# A nanobody against a cupin type-2 domain-containing protein

Target: MKTKKENRDLNCNFFSDQRGEIYINKFKGIEFNVIFTKAGGYRAGDYHPTEQYSIILKGKIKLTLRQKNKDVSKQYGPNKLIIIPPNTPHLYKFITDTVIVEWLAGHYRAQYYEPYRKIINNQLEN

Starting nanobody, numbered sequentially like the target: QVQLQESGGGLVQAGGSLRLSCAASGNIFSRQEYGWYRQAPGKEREFVAAIASDGYPEYADSVKGRFTISRDNAKNTVYLQMNSLKPEDTAVYYCASFRGDYWGQGTQVTVSS

Here is the predicted structure of the unmutated complex.
Amino acid sequence: MKTKKENRDLNCNFFSDQRGEIYINKFKGIEFNVIFTKAGGYRAGDYHPTEQYSIILKGKIKLTLRQKNKDVSKQYGPNKLIIIPPNTPHLYKFITDTVIVEWLAGHYRAQYYEPYRKIINNQLEN
Amino acid sequence: QVQLQESGGGLVQAGGSLRLSCAASGNIFSRQEYGWYRQAPGKEREFVAAIASDGYPEYADSVKGRFTISRDNAKNTVYLQMNSLKPEDTAVYYCASFRGDYWGQGTQVTVSS
Repeated sequence: MKTKKENRDLNCNFFSDQRGEIYINKFKGIEFNVIFTKAGGYRAGDYHPTEQYSIILKGKIKLTLRQKNKDVSKQYGPNKLIIIPPNTPHLYKFITDTVIVEWLAGHYRAQYYEPYRKIINNQLEN
Repeated sequence: QVQLQESGGGLVQAGGSLRLSCAASGNIFSRQEYGWYRQAPGKEREFVAAIASDGYPEYADSVKGRFTISRDNAKNTVYLQMNSLKPEDTAVYYCASFRGDYWGQGTQVTVSS
């Protein structure tokens, strides 16, 4: 059970579940997420109307993108800027325990891509 | 943890209106993005509408001009006003919090011809 204490930092909120935590931060008008995910976890399964930027601080992921009606996968480690184009469904598989900093080229807006959401929902349900 | 509870579903004749409500518990509502999805029997769950923390709305093409999403931060509630309802709008409607992957239990909307 996550504690009932609210985050007292006026610029920080977070969520947690069996995969880890997502900290939502805002600084000078820029909203960004710090994402902690345990190995084996899946996240995202969505797309955004703007570019998404991710930097892995620690760990290794497999990123799958839906492009031109096919899945394209690549592994990423630390110290590389990952850019996901607008309206591109994507799925993260966390190969190791991983810390990511992530933001969008605008306000956070998302739509789920059901084929990838099924993978995530199955993991969250057991 | 966030809990989401939908209400306002029911049976309505084509051309009618319903307003769905999604009550969110927890102490971070004003900084959250919420949306509505729906699932008809035998079909995939599909996007209906979303609203950003600052109130900016987005709609699926199939509902633009008929549905309006809104939020009331004082009441921790998201609304979906559904006008000019059609039989193809029949589905279970789910409220979702995008970043936390929280979903409500759903509310049935049935539109008869």

All structures and binding outcomes here are computed, not measured.

## CDR3 beside target F15 and Y112

Step 1. Binder F98 packs against target A110 and Y112, and its backbone hydrogen-bonds to Y112. Does F98Y tend to improve or spoil predicted binding?

Result: It tends to spoil it, so the starting design remains the incumbent, the best so far. The variant has no reliable pose to show why an added hydroxyl hurts here.

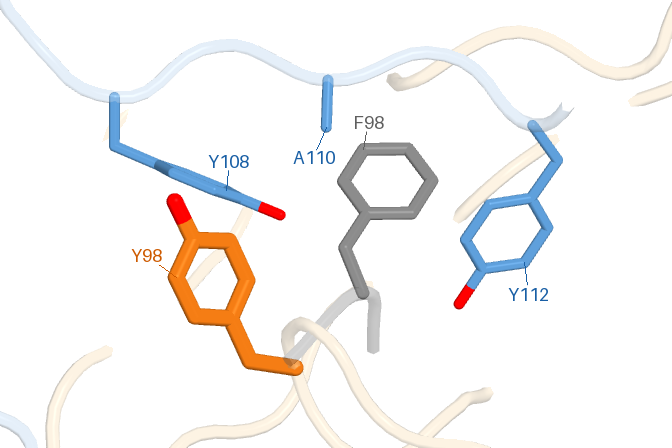
F98Y near target Y108, A110 and Y112, with the old side chain gray, the new one orange and target residues blue. In every panel, a dashed line is a polar contact in that particular model; only those that persist from model to model count as bonds in the text.

Step 2. Binder R99 lies against target F15, I24 and Y108, salt-bridges to E31 and hydrogen-bonds to N33. Is R99G a favourable change?

Result: No, it is predicted to be unfavourable. The pose is uncertain, but glycine probably leaves this partly hydrophobic patch uncovered.

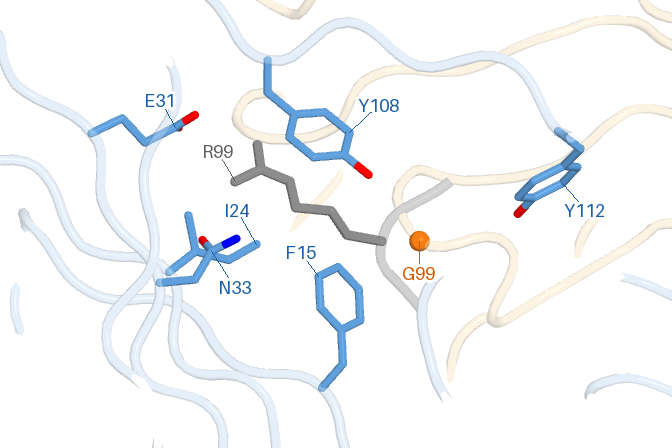
R99G overlaid on the earlier pose, near target F15, I24, E31 and Y108.

Step 3. Binder Y102 rests on target F15. Does Y102D weaken or strengthen the modelled association?

Result: It weakens it, and no trustworthy pose emerges. A small, charged side chain may be a poor neighbour for that aromatic ring.

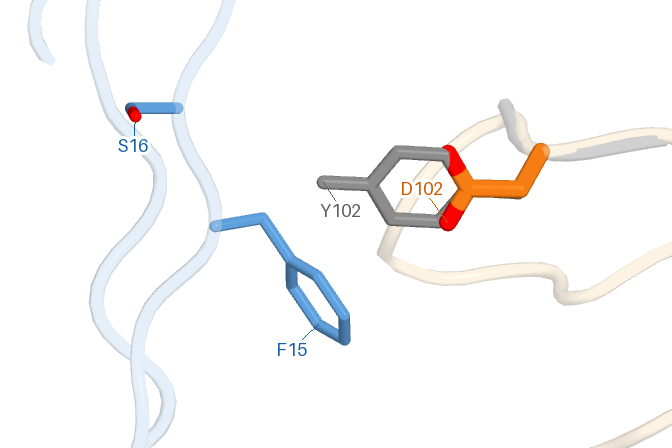
Y102D overlaid on the earlier pose, beside target F15 and S16.

Step 4. Binder F98 meets target A110 and Y112, while Y102 meets F15. Is F98V/Y102H likely to make the binder stickier?

Result: No, it is predicted to be less sticky, with an unresolved pose. Both swaps shrink a packing surface, and either could be responsible.

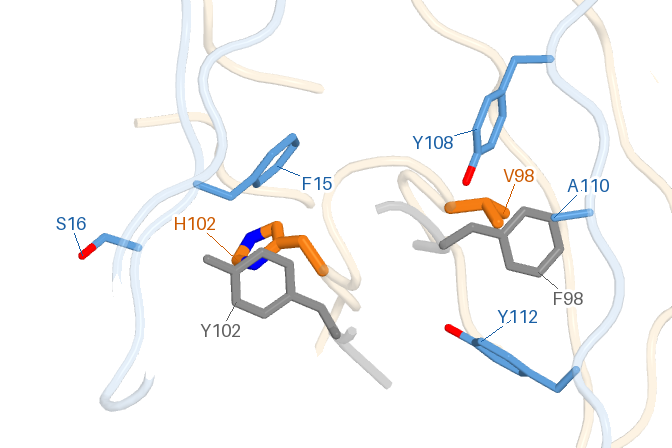
F98V/Y102H with target F15, A110 and Y112.

## CDR1 and CDR3 on the target's strands

Step 5. Binder R31 touches target N11 and N13; R99 contacts F15, I24, Y108, E31 and N33. Does R31W/R99L show enhanced affinity over the incumbent?

Result: Yes, predicted affinity is enhanced, and both swaps carry forward. W31 spreads across target N11, C12, N13, I24 and K26, while L99 gives up the salt bridge and sits on F15, I22 and I24. Broader nonpolar packing probably helps, though the credit cannot be divided.

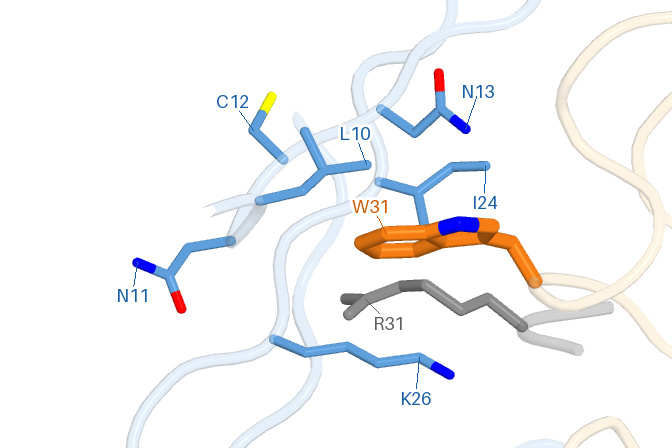
R31W against target L10 to N13, I24 and K26.

Step 6. Binder G100 hydrogen-bonds to target R19 through its backbone. Would G100N be preferred over the incumbent?

Result: Yes, it is predicted to bind better and is kept. N100 packs on target F15 as binder Y102 loses that contact, and binder D54 gains a salt bridge to target R109. The benefit may come partly from this wider adjustment.

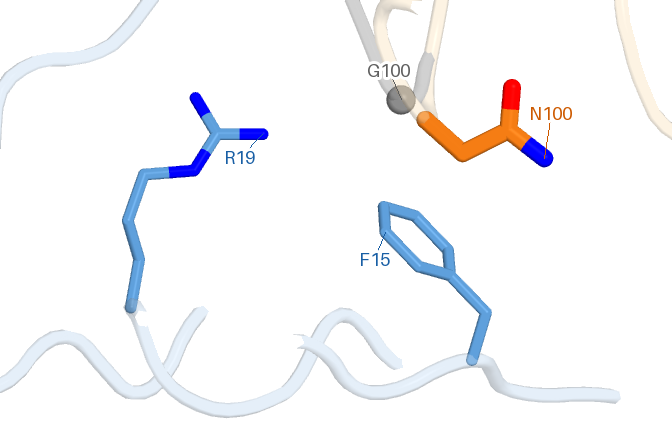
G100N beside target F15 and R19.

## Around the target's H107 to Y112 loop

Step 7. Binder D54, in CDR2, now pairs with target R109. Does D54N tend to improve or spoil binding?

Result: It spoils predicted binding badly, leaving no dependable pose. Asparagine keeps the size but drops the charge, suggesting that the carboxylate matters.

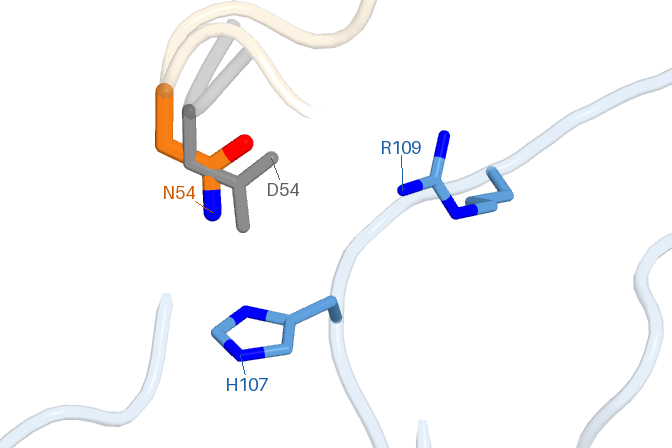
D54N with target H107 and R109.

Step 8. Binder F98 lies along target A110, Q111 and Y112, and L99 against F15 and I24. Is F98W/L99F a favourable change?

Result: No, it is predicted to be strongly unfavourable. Two enlarged neighbours may crowd the interface, but the pose is too uncertain to tell.

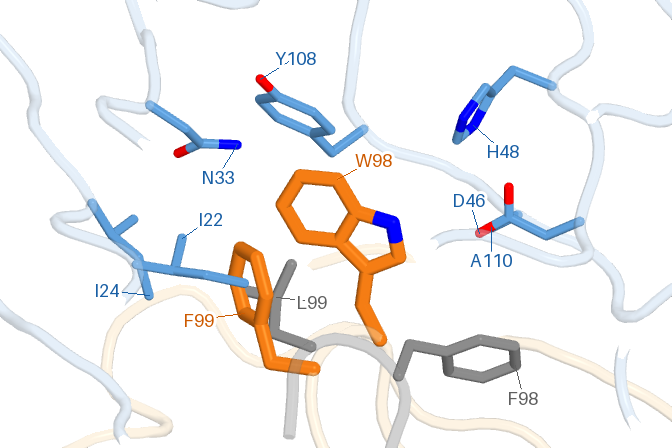
F98W/L99F near target I22, I24, Y108 and A110.

Step 9. Binder E33, in CDR1, touches target Y108 and R109 and hydrogen-bonds to A110's backbone. Binder E58, in CDR2, hydrogen-bonds to target Q111, and F98 covers A110 to Y112. Does E33P/E58Y/F98Y weaken or strengthen the association?

Result: It strengthens the modelled association, and all three swaps stay. P33 rests on target Y108, Y58 keeps the Q111 bond while packing on R109 and Q111, and Y98 bonds to A110's backbone. F98Y hurt alone in step 1; perhaps it fits now because E33 has vacated that hydrogen-bond partner.

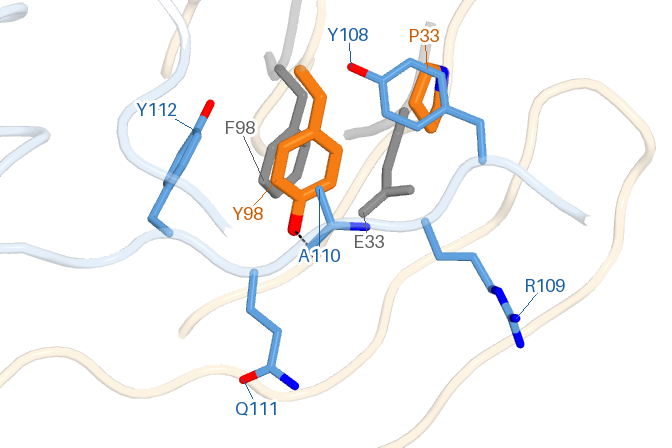
F98Y and E33P along target Y108 to Y112.

Step 10. Binder P33 packs on target Y108. In CDR2, A52 grazes target H107 to R109, and S53 grazes K26 and E31. Is P33M/A52Q/S53H likely to make the binder stickier?

Result: No, it is predicted to be far less sticky, without a credible pose. All three side chains grow, so space may be short.

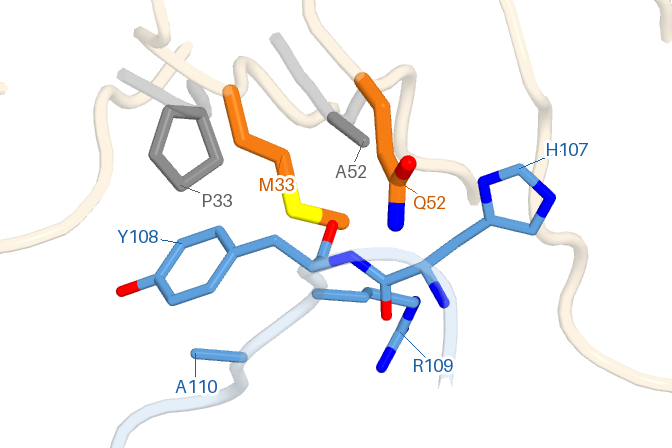
A52Q and P33M near target H107 to A110.

Step 11. Binder A52 only brushes target H107, Y108 and R109. Does A52S show enhanced affinity over the incumbent?

Result: Yes, computed affinity is enhanced, and the swap is kept. S52 makes little contact itself, but binder S53 gains a hydrogen bond to target K26, and P57's backbone gains one to R109. Serine may help indirectly by settling CDR2.

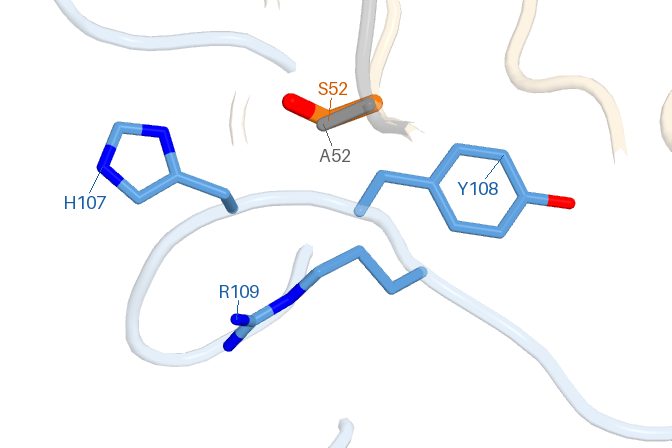
A52S beside target H107, Y108 and R109.

Step 12. In this incumbent, binder D54 hydrogen-bonds to target H107. Would D54T be preferred?

Result: No, the incumbent is predicted to bind far better, and the variant's pose is unreliable. As with asparagine, a neutral polar group seems unable to replace the carboxylate near target H107 and R109.

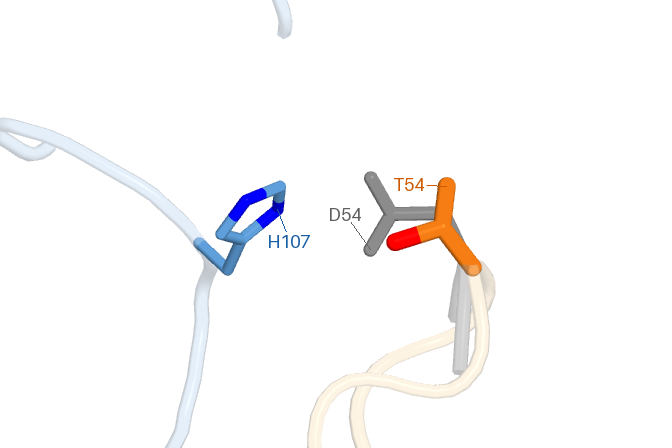
D54T overlaid on the earlier pose, beside target H107.

## Across the three CDRs

Step 13. Binder W31 covers target L10 to N13, I24 and K26; P57's backbone bonds to R109; L99 touches I24 and Y108. Does W31L/P57Y/L99Y tend to improve or spoil binding?

Result: It spoils predicted binding severely. L31 reaches only target N13, and Y57 finds no lasting partner. Y99 retains its packing and adds a hydrogen bond to target E31. Losing tryptophan's broad footprint is a plausible cause, though not an isolated one.

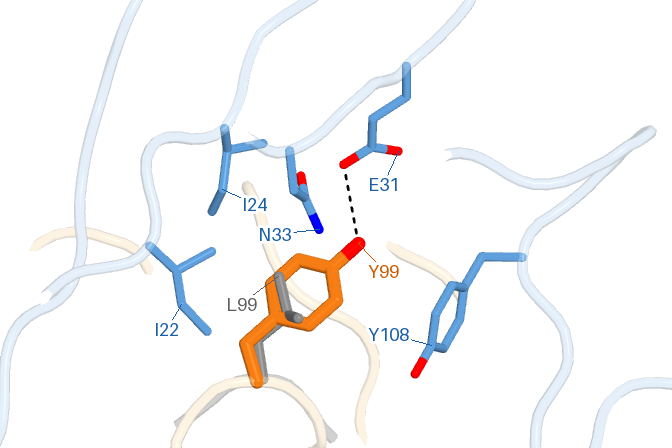
L99Y among target I22, I24, E31, N33 and Y108.

Step 14. Binder N27, in CDR1, makes a backbone hydrogen bond to target N13; A50, in CDR2, skims A110; N100 packs on F15. Is N27W/A50F/N100L a favourable change?

Result: No, it is predicted to be very unfavourable. W27 hardly reaches target F14, L100 stays on F15, and F50 packs on Y108 and R109. Hydrogen bonds from binder positions 27, 30, 54 and 57 disappear, suggesting that the added bulk displaces the loops.

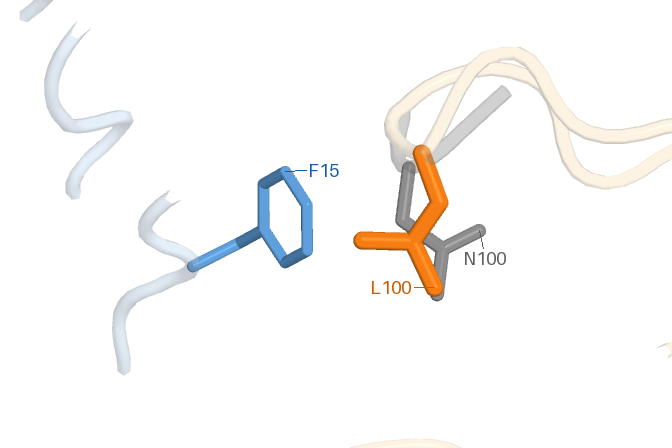
N100L beside target F15.

Step 15. Binder N27 has its backbone bond to target N13, and Y56, in CDR2, leans on H107. Does N27I/Y56V weaken or strengthen the association?

Result: It greatly weakens the modelled association. I27 loses the bond, V56 packs on target H107 and R109, and binder S53 switches from target K26 to E31. Asparagine may help position CDR1, but the contacts do not fully explain so large a drop.

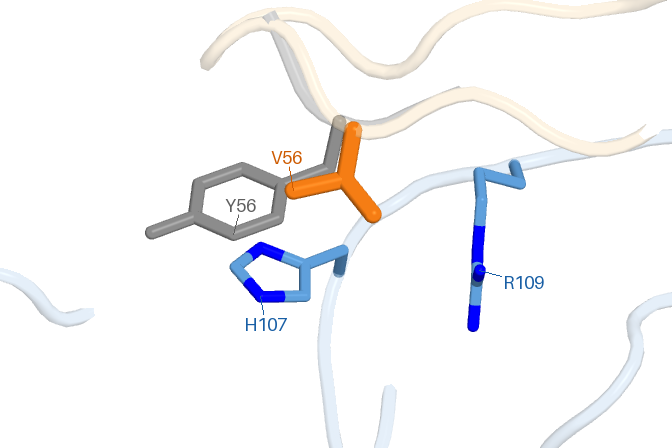
Y56V with target H107 and R109.

Step 16. Binder Y56 packs on target H107, while Y98 packs on A110 and Y112 and bonds to A110's backbone. Is Y56H/Y98S likely to make the binder stickier?

Result: No, it is predicted to be less sticky. H56 keeps its packing and adds a hydrogen bond to target H107, but S98 makes only glancing contact. The missing ring at 98 is the likelier cause, although neither swap was tried alone.

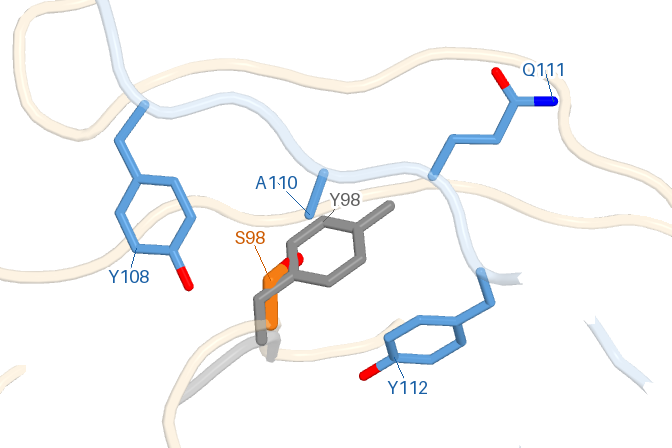
Y98S near target Y108, A110, Q111 and Y112.

## What this target wants

The best design is the step 11 incumbent, carrying R31W/E33P/A52S/E58Y/F98Y/R99L/G100N. It has a confidently modelled interface and is predicted to bind far better than the start.

Final sequence: QVQLQESGGGLVQAGGSLRLSCAASGNIFSWQPYGWYRQAPGKEREFVAAISSDGYPYYADSVKGRFTISRDNAKNTVYLQMNSLKPEDTAVYYCASYLNDYWGQGTQVTVSS

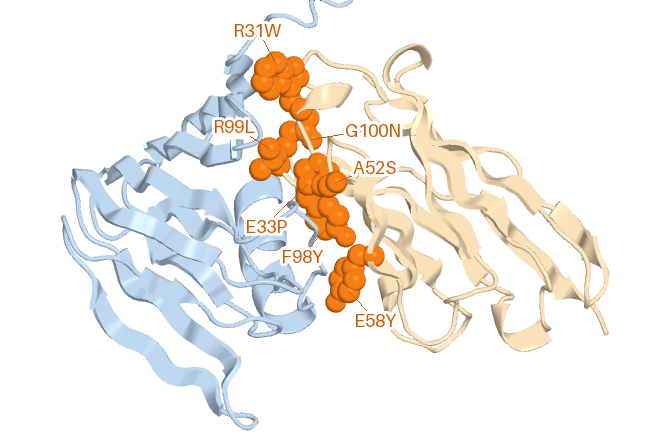
The final complex, target pale blue and binder pale orange, with side chains changed from the start as orange spheres.

On the target's strands, the predictions favor a broad aromatic at binder position 31, aliphatic I28 and L99 against target I24, and N100 against target F15.

Along the target's H107 to Y112 loop, they favor aspartate at binder position 54, a small serine at 52, and P33, Y58 and Y98 as a set. The binder's framework residues Y37, F47 and W103 pack on target Q111 and Y112, and binder D101 salt-bridges to target R19 and R117, though none of these four was varied.

The predictions argue against neutralizing binder D54, stripping the side chain from 99, or placing aspartate at 102. With less certainty, because the swaps came in groups, they also disfavor shrinking 31 or 98, replacing N27 with a hydrophobic residue, enlarging 98 and 99 together, and adding bulk at 33, 50, 52 or 53.